# Questions at an Arginine-Lined Strand: Designing a Minibinder

The target is a (2E)-enoyl-[ACP] glycyltransferase from Planctomycetia; the sequence shown may be one domain of it.

Target sequence: MNITTAAEQSNRTNQLQHRIEVDDAFLDQVLTPYRHHCRYLNSVQIGFEGEGTPTWDKMVSRGKFAIGESCYIDDTGHFNAVEFNICYNQLAYVHLAVCVREGLMPALSDYTLKSYFQKQLSNYLIASIHSHYHSELNPRDFSGEVRVLSARSRPRLSVLKTACRFHDGRSGRSDGEVKLVVLSAQ

The site is mostly a set of the target's β-strands. Leu125, Ala127, Leu157, Val181 and Leu183 offer greasy surface. Around them sit positive charges: Arg154 and Arg156 on one side, Lys161 and Lys179 on another. Pro155 lies between the two arginines.

The binder is a 64-residue minibinder.

Starting design: LSDTPGVLSPEQLPEDAIPFIAEGEERFRYYDDDGNLVLIIELVDEPDEEPYYVIVEVIPPSQQ

Modelled complex:
């Protein structure tokens, strides 16, 4: 068939707008807590889905990943749950760092980049993570996306519900839902 | 208990933690055996989700 249906076009037309620069120096700064052989995230492109004002709930971070060798176990040839968690964390840290840098998310408005980097490990907590491995993914070359679906703030903490997806441009696919608790910067 | 902020399951809340209300939220004070305040813990109870606790503050011994 040479004609794409309206449903198929709708499924393929998710373009990002209002791109935000994430240069290599900033990426390296966010990933400082990771040992070099455990840094799987190589580049990030950030933008917004949909029309209208670019808001935090439309923000998407797209990362390029490569796992040459696992940092904790001999090479399994697979994208496993530990590596899923590492890749999610690295991309999510960049996503949230950009939210702080650009002042995009009210739930993080008490953070500066200085306090973000000081409290990145202590104040940004995973409350739950659910991961789904739909098909084998090539760990040597794949992409991922992170977005914040909702944010609910209280005086001492915020709860962020996030989603991620990983794909290798072929049949390889994994995704997840991660709940974050972010403590006040104070 | 942890010397850093963290998420706790319901089973990890110390039985001797002392409840109080602050800023509309249910919280708990946890004291060491010498009577020093060590932790502030907050209940997170969201609709249709299992509740949990968060250590929202760790009080260093030098700040007693």
């Amino acid at each position: 068939m040479n004609i794409t249906t309206a449903a198929e076009q709708s499924n393929r037309t998710n373009q990002l707008q209002h791109r935000i620069e994430v240069d290599d120096a900033f990426l390296d700064q966010v990933l400082t807590p990771y040992r070099h052989h455990c840094r799987y995230l190589n580049s990030v492109q950030i933008g917004f889905e949909g029309e209208g004002t670019p808001t935090w709930d439309k923000m998407v971070s797209r990362g390029k990943f490569a796992i040459g060798e696992s940092c904790y176990i001999d090479d399994t040839g697979h994208f496993n749950a530990v590596e899923f968690n590492i890749c999610y964390n690295q991309l999510a840290y960049v996503h949230l760092a950009v939210c702080v840098r650009e002042g995009l998310m009210p739930a993080l408005s008490d953070y500066t980049l200085k306090s973000y980097f000081q409290k990145q490990l202590s104040n940004y907590l995973i409350a739950s993570i659910h991961s789904h491995y739909h098909s084998e993914l090539n760990p040597r070359d794949f992409s991922g996306e992170v977005r914040v679906l909702s944010a609910r703030s209280r005086p001492r903490l915020s709860v962020l519900k996030t989603a991620c997806r990983f794909h290798d441009g072929r049949s390889g696919r994994s995704d997840g839902e991660v709940k974050l608790v972010v403590l006040s910067a104070q | 208990l942890s010397d850093t902020p963290g998420v706790l399951s319901p089973e990890q809340l110390p039985e001797d933690a002392i409840p109080f209300i602050a800023e509309g939220e249910e919280r708990f004070r946890y004291y060491d055996d010498d009577g020093n305040l060590v932790l502030i813990i907050e209940l997170v109870d969201e609709p249709d989700e299992e509740p949990y606790y968060v250590i929202v503050e760790v009080i260093p011994p030098s700040q007693q």

Its Val44 and Val54 pack on the target's Leu157, and Tyr52 lies across Ala127, Lys179 and Val181. Glu25 and Glu42 pair with Arg154, Glu57 with Arg156, and Glu49 with both lysines. Every structure and every effect discussed here is inferred by a prediction model; nothing has been measured.

All mutations are in the binder. The working design changes only when a mutant is predicted to beat it.

## V44L/Y52I/V54I

I hope you don't mind my asking, but does V44L/Y52I/V54I, all on the central strands, reduce how well the binder holds onto the target?

Prediction: Yes, the hold is greatly reduced, and the working design stays. Val44 and Val54 were packing on the target's Leu157, and Tyr52 on Ala127, Lys179 and Val181. The mutant gives no trustworthy pose, so its new contacts can't be read. All three replacements are still greasy; perhaps the loss of Tyr52's aromatic ring matters, but the trio can't be separated.

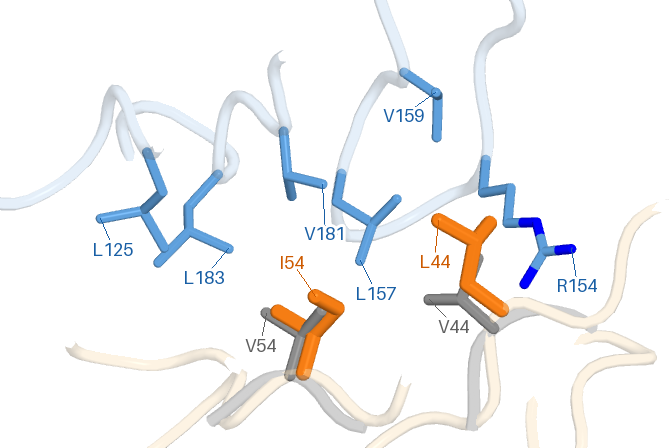
Close-up of V44L and V54I near the target's Leu157, Val181 and Leu183, with the old side chain gray, the new one orange and the target's residues blue. These views use one predicted model apiece and draw its polar contacts as dashes; the description keeps to bonds found in a majority of the models.

## E23A/E25N/E46R

Does E23A/E25N/E46R confer improved recognition of the target?

Prediction: No, recognition worsens badly, and the mutant is dropped. Loop residue Glu23 was packing on the target's Pro155, strand residue Glu25 was in a salt bridge with Arg154, and loop residue Glu46 only grazed Val159. The model can't place this mutant reliably. A likely factor is charge: three acids disappear, and one becomes an arginine, facing a positively charged site.

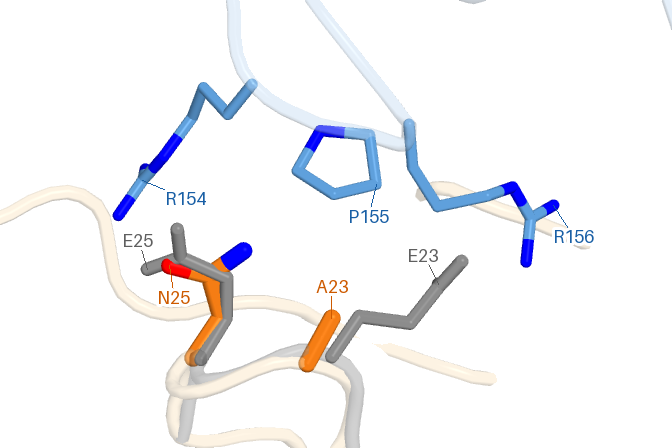
Close-up of E23A and E25N near the target's Arg154, Pro155 and Arg156, with the variant laid onto the earlier design's pose.

## R27L/E57A

What consequence does R27L/E57A, a pair on neighboring stretches of strand, have for the binding of the binder to the target?

Prediction: Practically none; binding is about the same, and the working design is kept. Arg27 sat close to the target's Arg156, like charge near like, while Glu57 formed a salt bridge with that same arginine. Now Leu27 packs on Arg156 and Ala57 touches nothing steadily. Glu23 takes up a salt bridge with Arg156, but Glu42 loses its own with Arg154. Perhaps relief of a repulsion offsets the loss of an attraction.

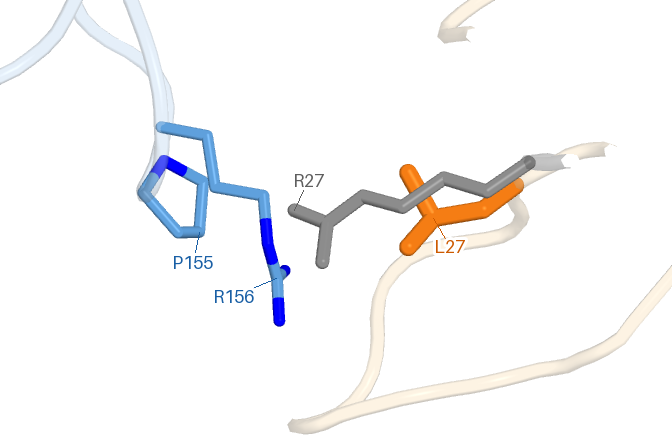
Close-up of R27L near the target's Pro155 and Arg156.

## G6N/R27Y/V56T

Does G6N/R27Y/V56T make this binder a better binder?

Prediction: No, a worse one, so the working design stands. Two of the changes gain contacts: Asn6 packs on the target's Leu125, and Tyr27 on Arg156. At strand position 56, though, valine had packed on Arg156 and hydrogen-bonded to it through its backbone; Thr56 only brushes Leu157 and Leu183. Tyr52 also leaves Ala127. Threonine's added polarity may suit position 56 poorly, though the three mutations came together.

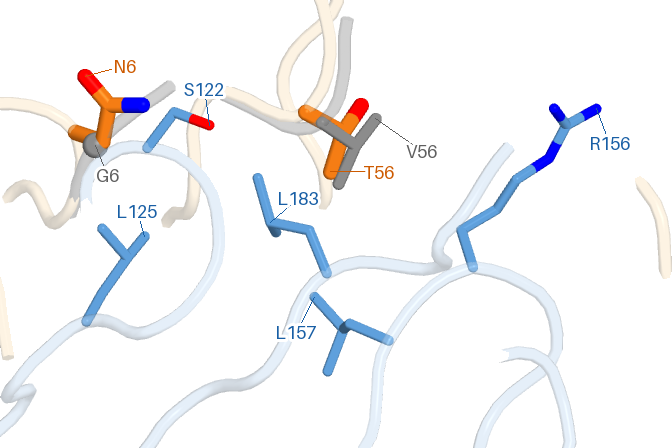
Close-up of G6N and V56T near the target's Leu125, Arg156 and Leu157.

## V44W/E46I/E49W

Before I put V44W/E46I/E49W on the order sheet, tell me: does it hurt binding to the target?

Prediction: Yes, binding suffers severely, and nothing is carried forward. Val44 packed on the target's Leu157, Glu46 made slight contact with Val159, and loop residue Glu49 held Lys161 and Lys179 by salt bridges. The mutant's pose is too uncertain to interpret. What is sure is that tryptophan has no negative charge to offer those lysines, a plausible part of the loss.

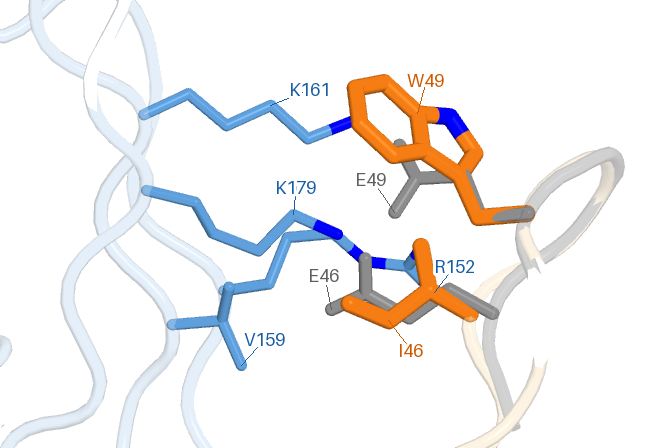
Close-up of E46I and E49W near the target's Val159, Lys161 and Lys179, with the variant laid onto the earlier design's pose.

## G6N/E42G/P47G

Classify the effect of G6N/E42G/P47G on binding to the target as increased, decreased, or unchanged.

Prediction: Decreased, by a wide margin; the working design remains. On its strand, Glu42 was in a salt bridge with the target's Arg154. Gly6 had only a light touch on Leu125, and Pro47 had no steady contact. No dependable pose emerges for the mutant. Glycine has no side chain with which to answer Arg154, which probably contributes, but loop changes at 6 and 47 are mixed in.

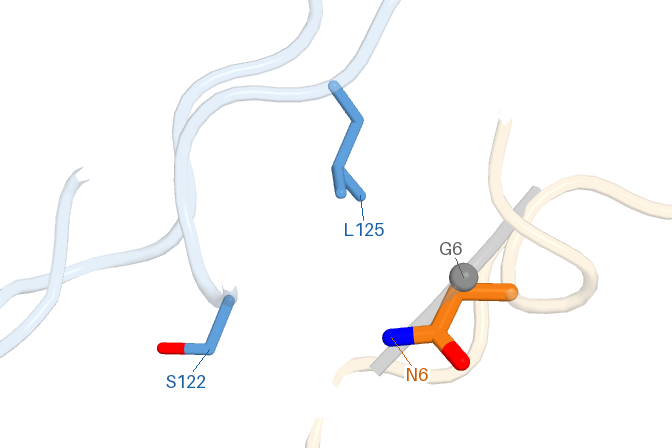
Close-up of G6N near the target's Ser122 and Leu125.

## E23R/L43H

Might E23R/L43H loosen the binder's hold on the target?

Prediction: Yes, the hold is much reduced, and the mutant is set aside. Glu23 had packed on the target's Pro155, while Leu43 gave Arg154 a hydrogen bond from its backbone. Neither contact can be traced in the mutant, whose placement is unreliable. Arginine at 23 brings positive charge towards Arg154 and Arg156, so repulsion is a reasonable suspicion. Histidine at 43 can't be judged separately.

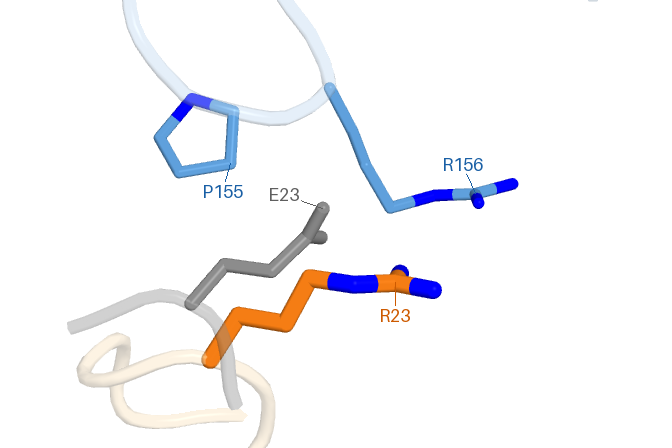
Close-up of E23R near the target's Pro155 and Arg156.

## E23Q/R27W/V54E

Does E23Q/R27W/V54E confer improved recognition of the target?

Prediction: No, recognition worsens greatly; the working design holds its place. Val54, on a strand, had packed on the target's Leu157 and Val181. Glu23 lay on Pro155, and Arg27 sat near Arg156. The mutant's pose can't be relied upon. Putting a charged glutamate where valine met two greasy residues is the likeliest trouble, though the other two mutations aren't cleared.

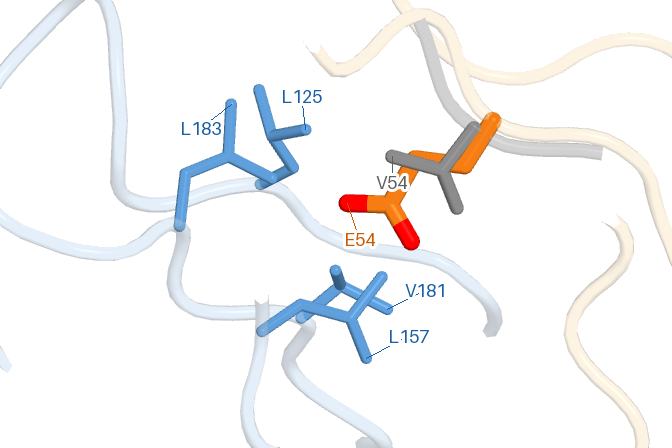
Close-up of V54E near the target's Leu125, Leu157 and Val181, with the variant laid onto the earlier design's pose.

## E25Y/L43A/E46Y

What consequence does E25Y/L43A/E46Y have for the binding of the binder to the target?

Prediction: Binding becomes stronger, and this mutant is the new working design. Tyr25 gives up Glu25's salt bridge with the target's Arg154 but packs on both Arg154 and Pro155. Tyr46 packs on Arg152 and hydrogen-bonds to Arg154, where Glu46 did little. Ala43 keeps the backbone hydrogen bond to Arg154. Nearby, Asp48 gains a salt bridge with Arg152, while Tyr52 loses Ala127. Tyrosine's flat ring and polar hydroxyl probably suit this arginine-rich surface, though no single mutation can claim the gain.

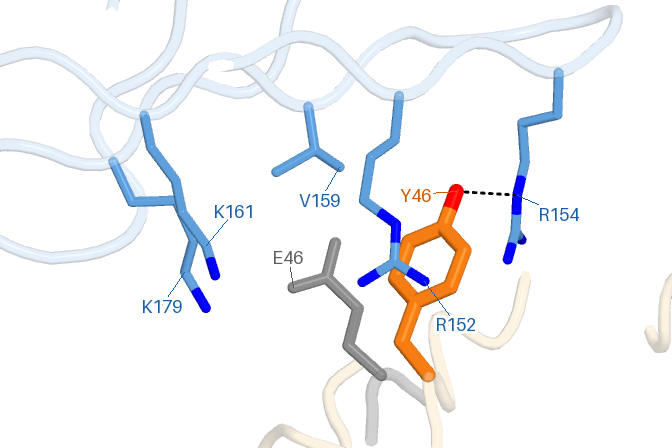
Close-up of E46Y near the target's Arg152, Arg154 and Val159.

## V7G/D48W

Does V7G/D48W, a pair of loop mutations, make this binder a better binder?

Prediction: No, a much worse one, and the working design is unchanged. Val7 had packed on the target's Leu125 and Ala127, and Asp48 had a salt bridge with Arg152. The model no longer settles on a believable pose. Glycine lacks the greasy side chain that met Leu125 and Ala127, and tryptophan lacks aspartate's charge; either loss, or both, could be responsible.

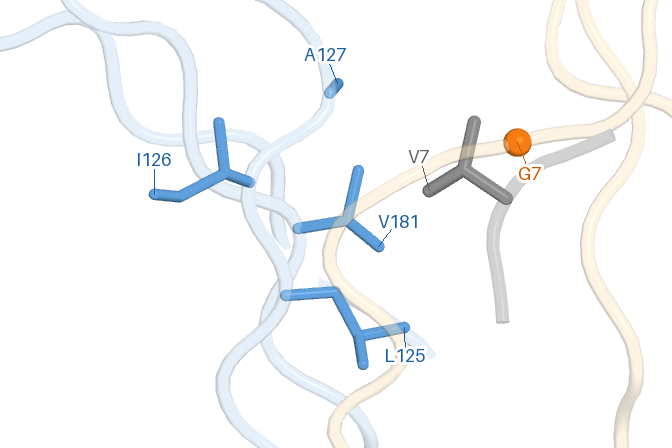
Close-up of V7G near the target's Leu125, Ala127 and Val181, with the variant laid onto the earlier design's pose.

## T4S/Y52F

Before I put T4S/Y52F on the order sheet, tell me: does it hurt binding to the target?

Prediction: No, it actually helps, and both mutations are carried forward. Phe52 keeps Tyr52's packing on the target's Lys179 and Val181 and adds Ala127. Ser4, in a loop, now grazes Leu125, and Tyr46 reaches Val159. There are costs: Pro5 leaves Leu183, and Asp48 loses Arg152. Phenylalanine, without the hydroxyl, is greasier, which may suit Ala127 and Val181; the share due to Ser4 is unknown.

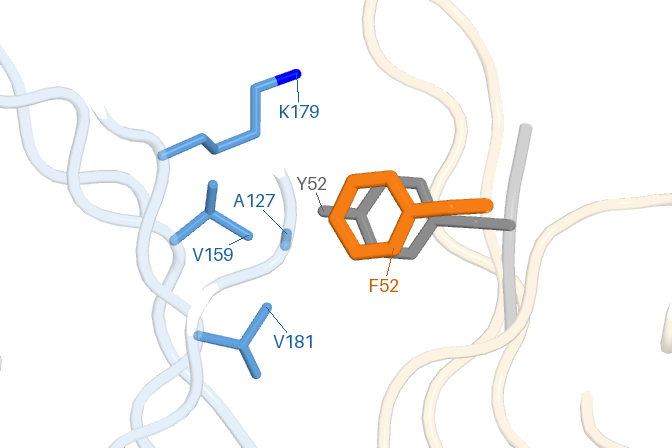
Close-up of Y52F near the target's Ala127, Lys179 and Val181.

## D3K/S9T/Q12E

Classify the effect of D3K/S9T/Q12E, all in the binder's first loop, on binding to the target as increased, decreased, or unchanged.

Prediction: Increased, so this mutant becomes the working design. Lys3 packs on the target's Ala127, where Asp3 had no steady contact. Its neighbor Ser4 now packs on Leu125 and hydrogen-bonds to the backbone of Ile126 through both its side chain and its own backbone. Positions 9 and 12 touch nothing steadily before or after. Swapping an acid for lysine's longer side chain may help this loop settle, but the contacts don't prove it.

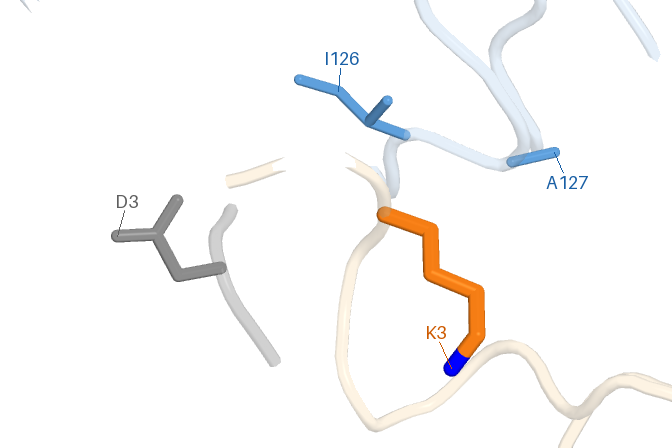
Close-up of D3K near the target's Ile126 and Ala127, with the old binder laid onto the new pose.

## L1F/Y46D/Q63E

Does L1F/Y46D/Q63E reduce how well the binder holds onto the target?

Prediction: Yes, the hold is reduced, plainly though not drastically, and the working design stays. Asp46 forms salt bridges with the target's Arg152 and Arg154, but Tyr46's packing on Arg152 and Val159 is gone. Glu49 also lets go of Arg152. Phe1 gains a backbone hydrogen bond to Asn85, and position 63 is idle throughout. Charge alone seems not to replace what an aromatic ring supplies at 46.

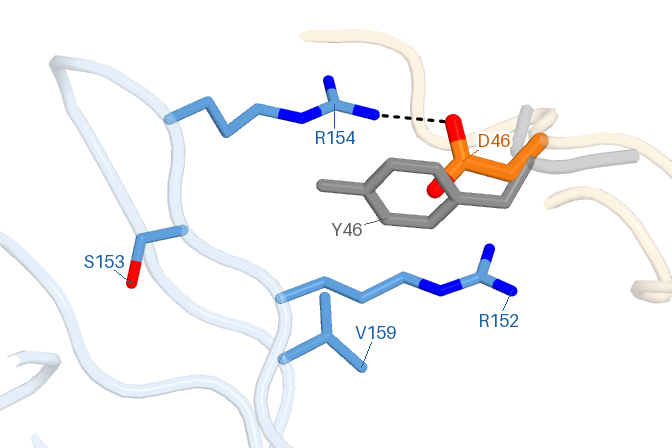
Close-up of Y46D near the target's Arg152, Arg154 and Val159.

## Y25W/V44W/E57D

Does Y25W/V44W/E57D confer improved recognition of the target?

Prediction: No, recognition worsens sharply, and the mutant goes no further. Trp44 touches far more than Val44 did: the target's Arg152, Ser153, Arg154, Leu157 and Val159. Yet the whole pose shifts. Trp25 keeps Arg154 but loses Pro155, Asp57 loses Glu57's salt bridge with Arg156, and Ser4 loses its contacts with Leu125 and Ile126. Tryptophan's bulk may be what displaces the binder; more contact at one position doesn't pay for losses elsewhere.

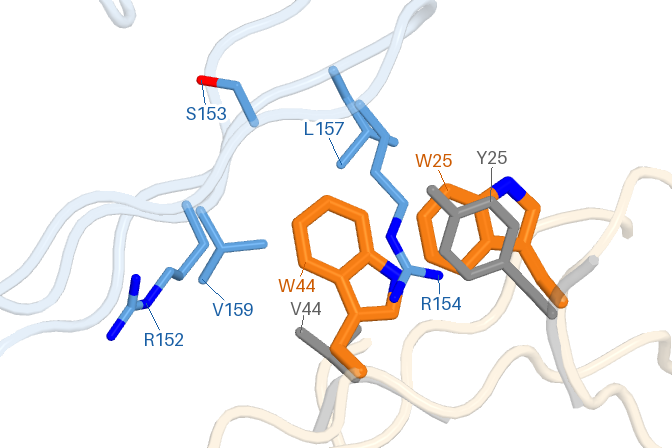
Close-up of Y25W and V44W near the target's Arg154, Leu157 and Val159, with the old binder laid onto the new pose.

## Y25H/F52I

What consequence does Y25H/F52I, a pair of strand mutations, have for the binding of the binder to the target?

Prediction: Binding becomes much weaker, and the working design is retained. His25 still packs on the target's Arg154 but not on Pro155. Ile52 merely skims Ala127 and Val181 and loses Lys179, all three of which Phe52 had covered. Isoleucine is greasy but has no flat ring, a probable reason for the thinner contact. How the blame divides between the two positions is open.

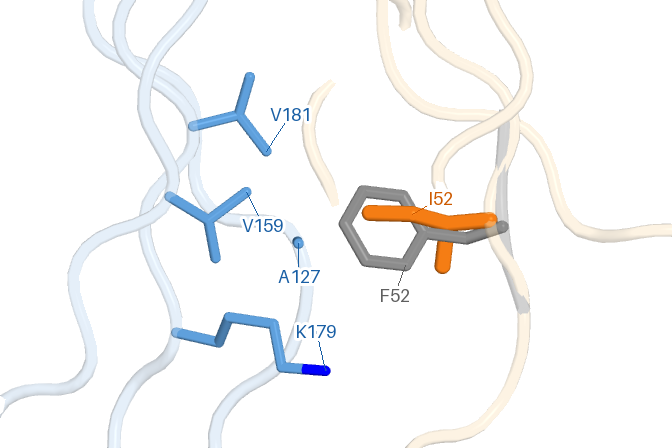
Close-up of F52I near the target's Ala127, Lys179 and Val181.

## R27Q/F52V

Does R27Q/F52V make this binder a better binder?

Prediction: No, a far worse one, so neither mutation is kept. Val52 has only faint contact with the target's Ala127, Lys179 and Val181, and Gln27 has none that lasts. Leu1 finds new partners in Asn89 and Tyr93, but Ser4 loses its hydrogen bonds with Ile126 and Glu23 leaves Pro155. Valine is smaller than phenylalanine, which fits the weakened packing at 52.

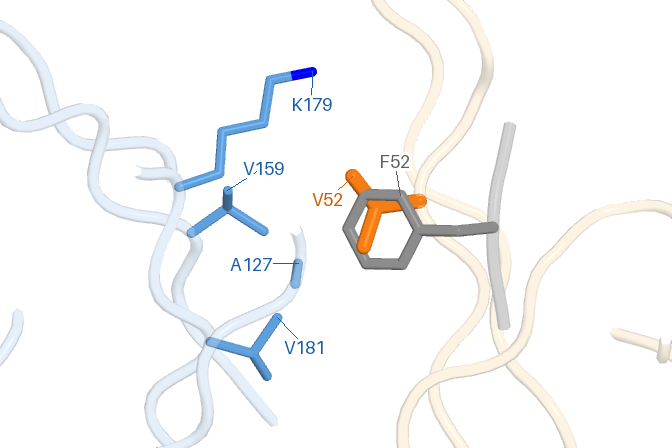
Close-up of F52V near the target's Ala127, Lys179 and Val181.

## S2Y/E42H/E49P

Before I put S2Y/E42H/E49P on the order sheet, tell me: does it hurt binding to the target?

Prediction: Yes, binding suffers heavily, and the working design continues. Glu42 had a salt bridge with the target's Arg154, and Glu49 had them with Arg152, Lys161 and Lys179. Ser2 had only light contacts. The mutant yields no pose worth reading. Neither histidine nor proline carries glutamate's negative charge, so lost attraction is a fair inference, with S2Y an unresolved extra.

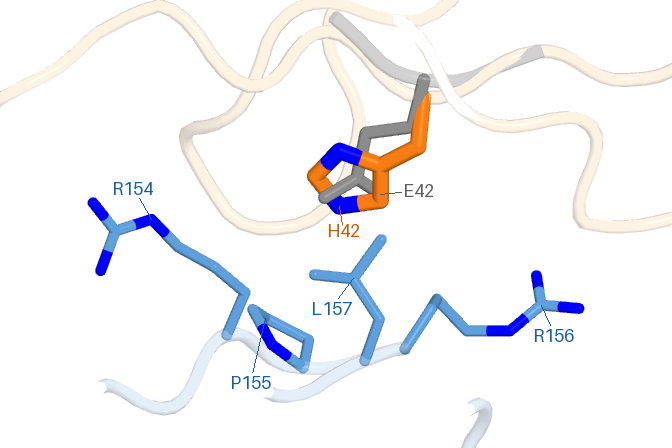
Close-up of E42H near the target's Arg154, Arg156 and Leu157.

## E42K/Y46L/V56I

Classify the effect of E42K/Y46L/V56I on binding to the target as increased, decreased, or unchanged.

Prediction: Decreased, and steeply; the working design survives. Glu42 had paired with the target's Arg154, Tyr46 had packed on Arg152 and Val159 and hydrogen-bonded to Arg154, and Val56 had packed on Arg156. The mutant can't be placed with confidence. Lysine at 42 would set positive charge against Arg154, and leucine at 46 has neither ring nor hydroxyl. Either could matter; V56I is a milder change that isn't tested alone.

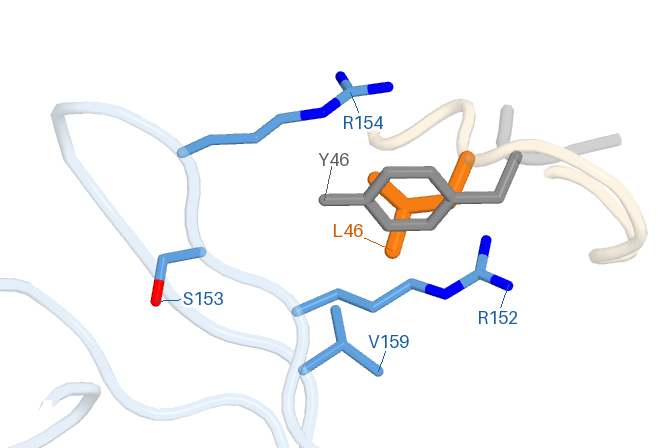
Close-up of Y46L near the target's Arg152, Arg154 and Val159.

## The final design

The overall best is the mutant that brought in D3K/S9T/Q12E, on top of E25Y/L43A/E46Y and T4S/Y52F. It is predicted to bind far better than the starting design.

Final design: LSKSPGVLTPEELPEDAIPFIAEGYERFRYYDDDGNLVLIIEAVDYPDEEPFYVIVEVIPPSQQ

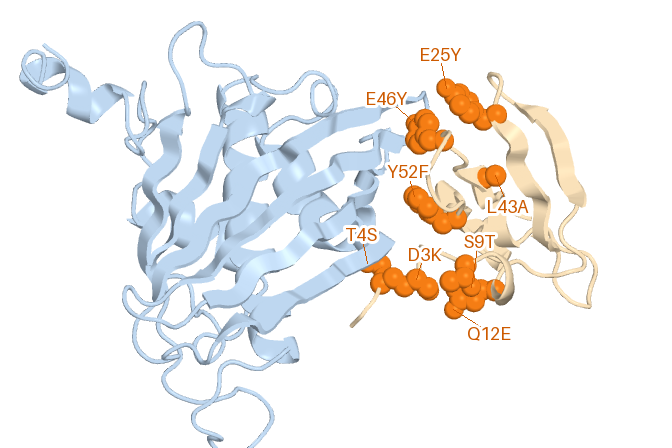
The whole final complex, with the target pale blue, the binder pale orange and the side chains that differ from the start shown as orange spheres.

## What this target wants from a binder

The predictions favor acids facing the target's positive charges. Glu42 answers Arg154, and Glu49 answers Arg152, Lys161 and Lys179; every mutant that replaces either one fares far worse, always with other mutations present. Glu23, which packs on Pro155, shows the same pattern. Glu57 is less clear: its loss is tolerated alongside R27L.

They favor aromatic rings at three positions. Tyr25 lies on Arg154 and Pro155, Tyr46 on Arg152 and Val159, and Phe52 on Ala127, Lys179 and Val181. Isoleucine or valine at 52 accompanies a large loss each time.

They favor modest greasy side chains at Val7, Val44, Val54 and Val56. Larger, polar, charged or missing side chains tried there all come with losses, though never in isolation. At 43 the backbone makes the contact, so alanine is acceptable. In the first loop, Lys3 and Ser4 appear to help anchor Ala127, Leu125 and Ile126.

What to avoid, then, is added positive charge near the arginines, the loss of acids near the lysines, and bulk that shifts the pose. Arg27 remains an open question: it sits near Arg156, like charge by like, yet no replacement is predicted to do better.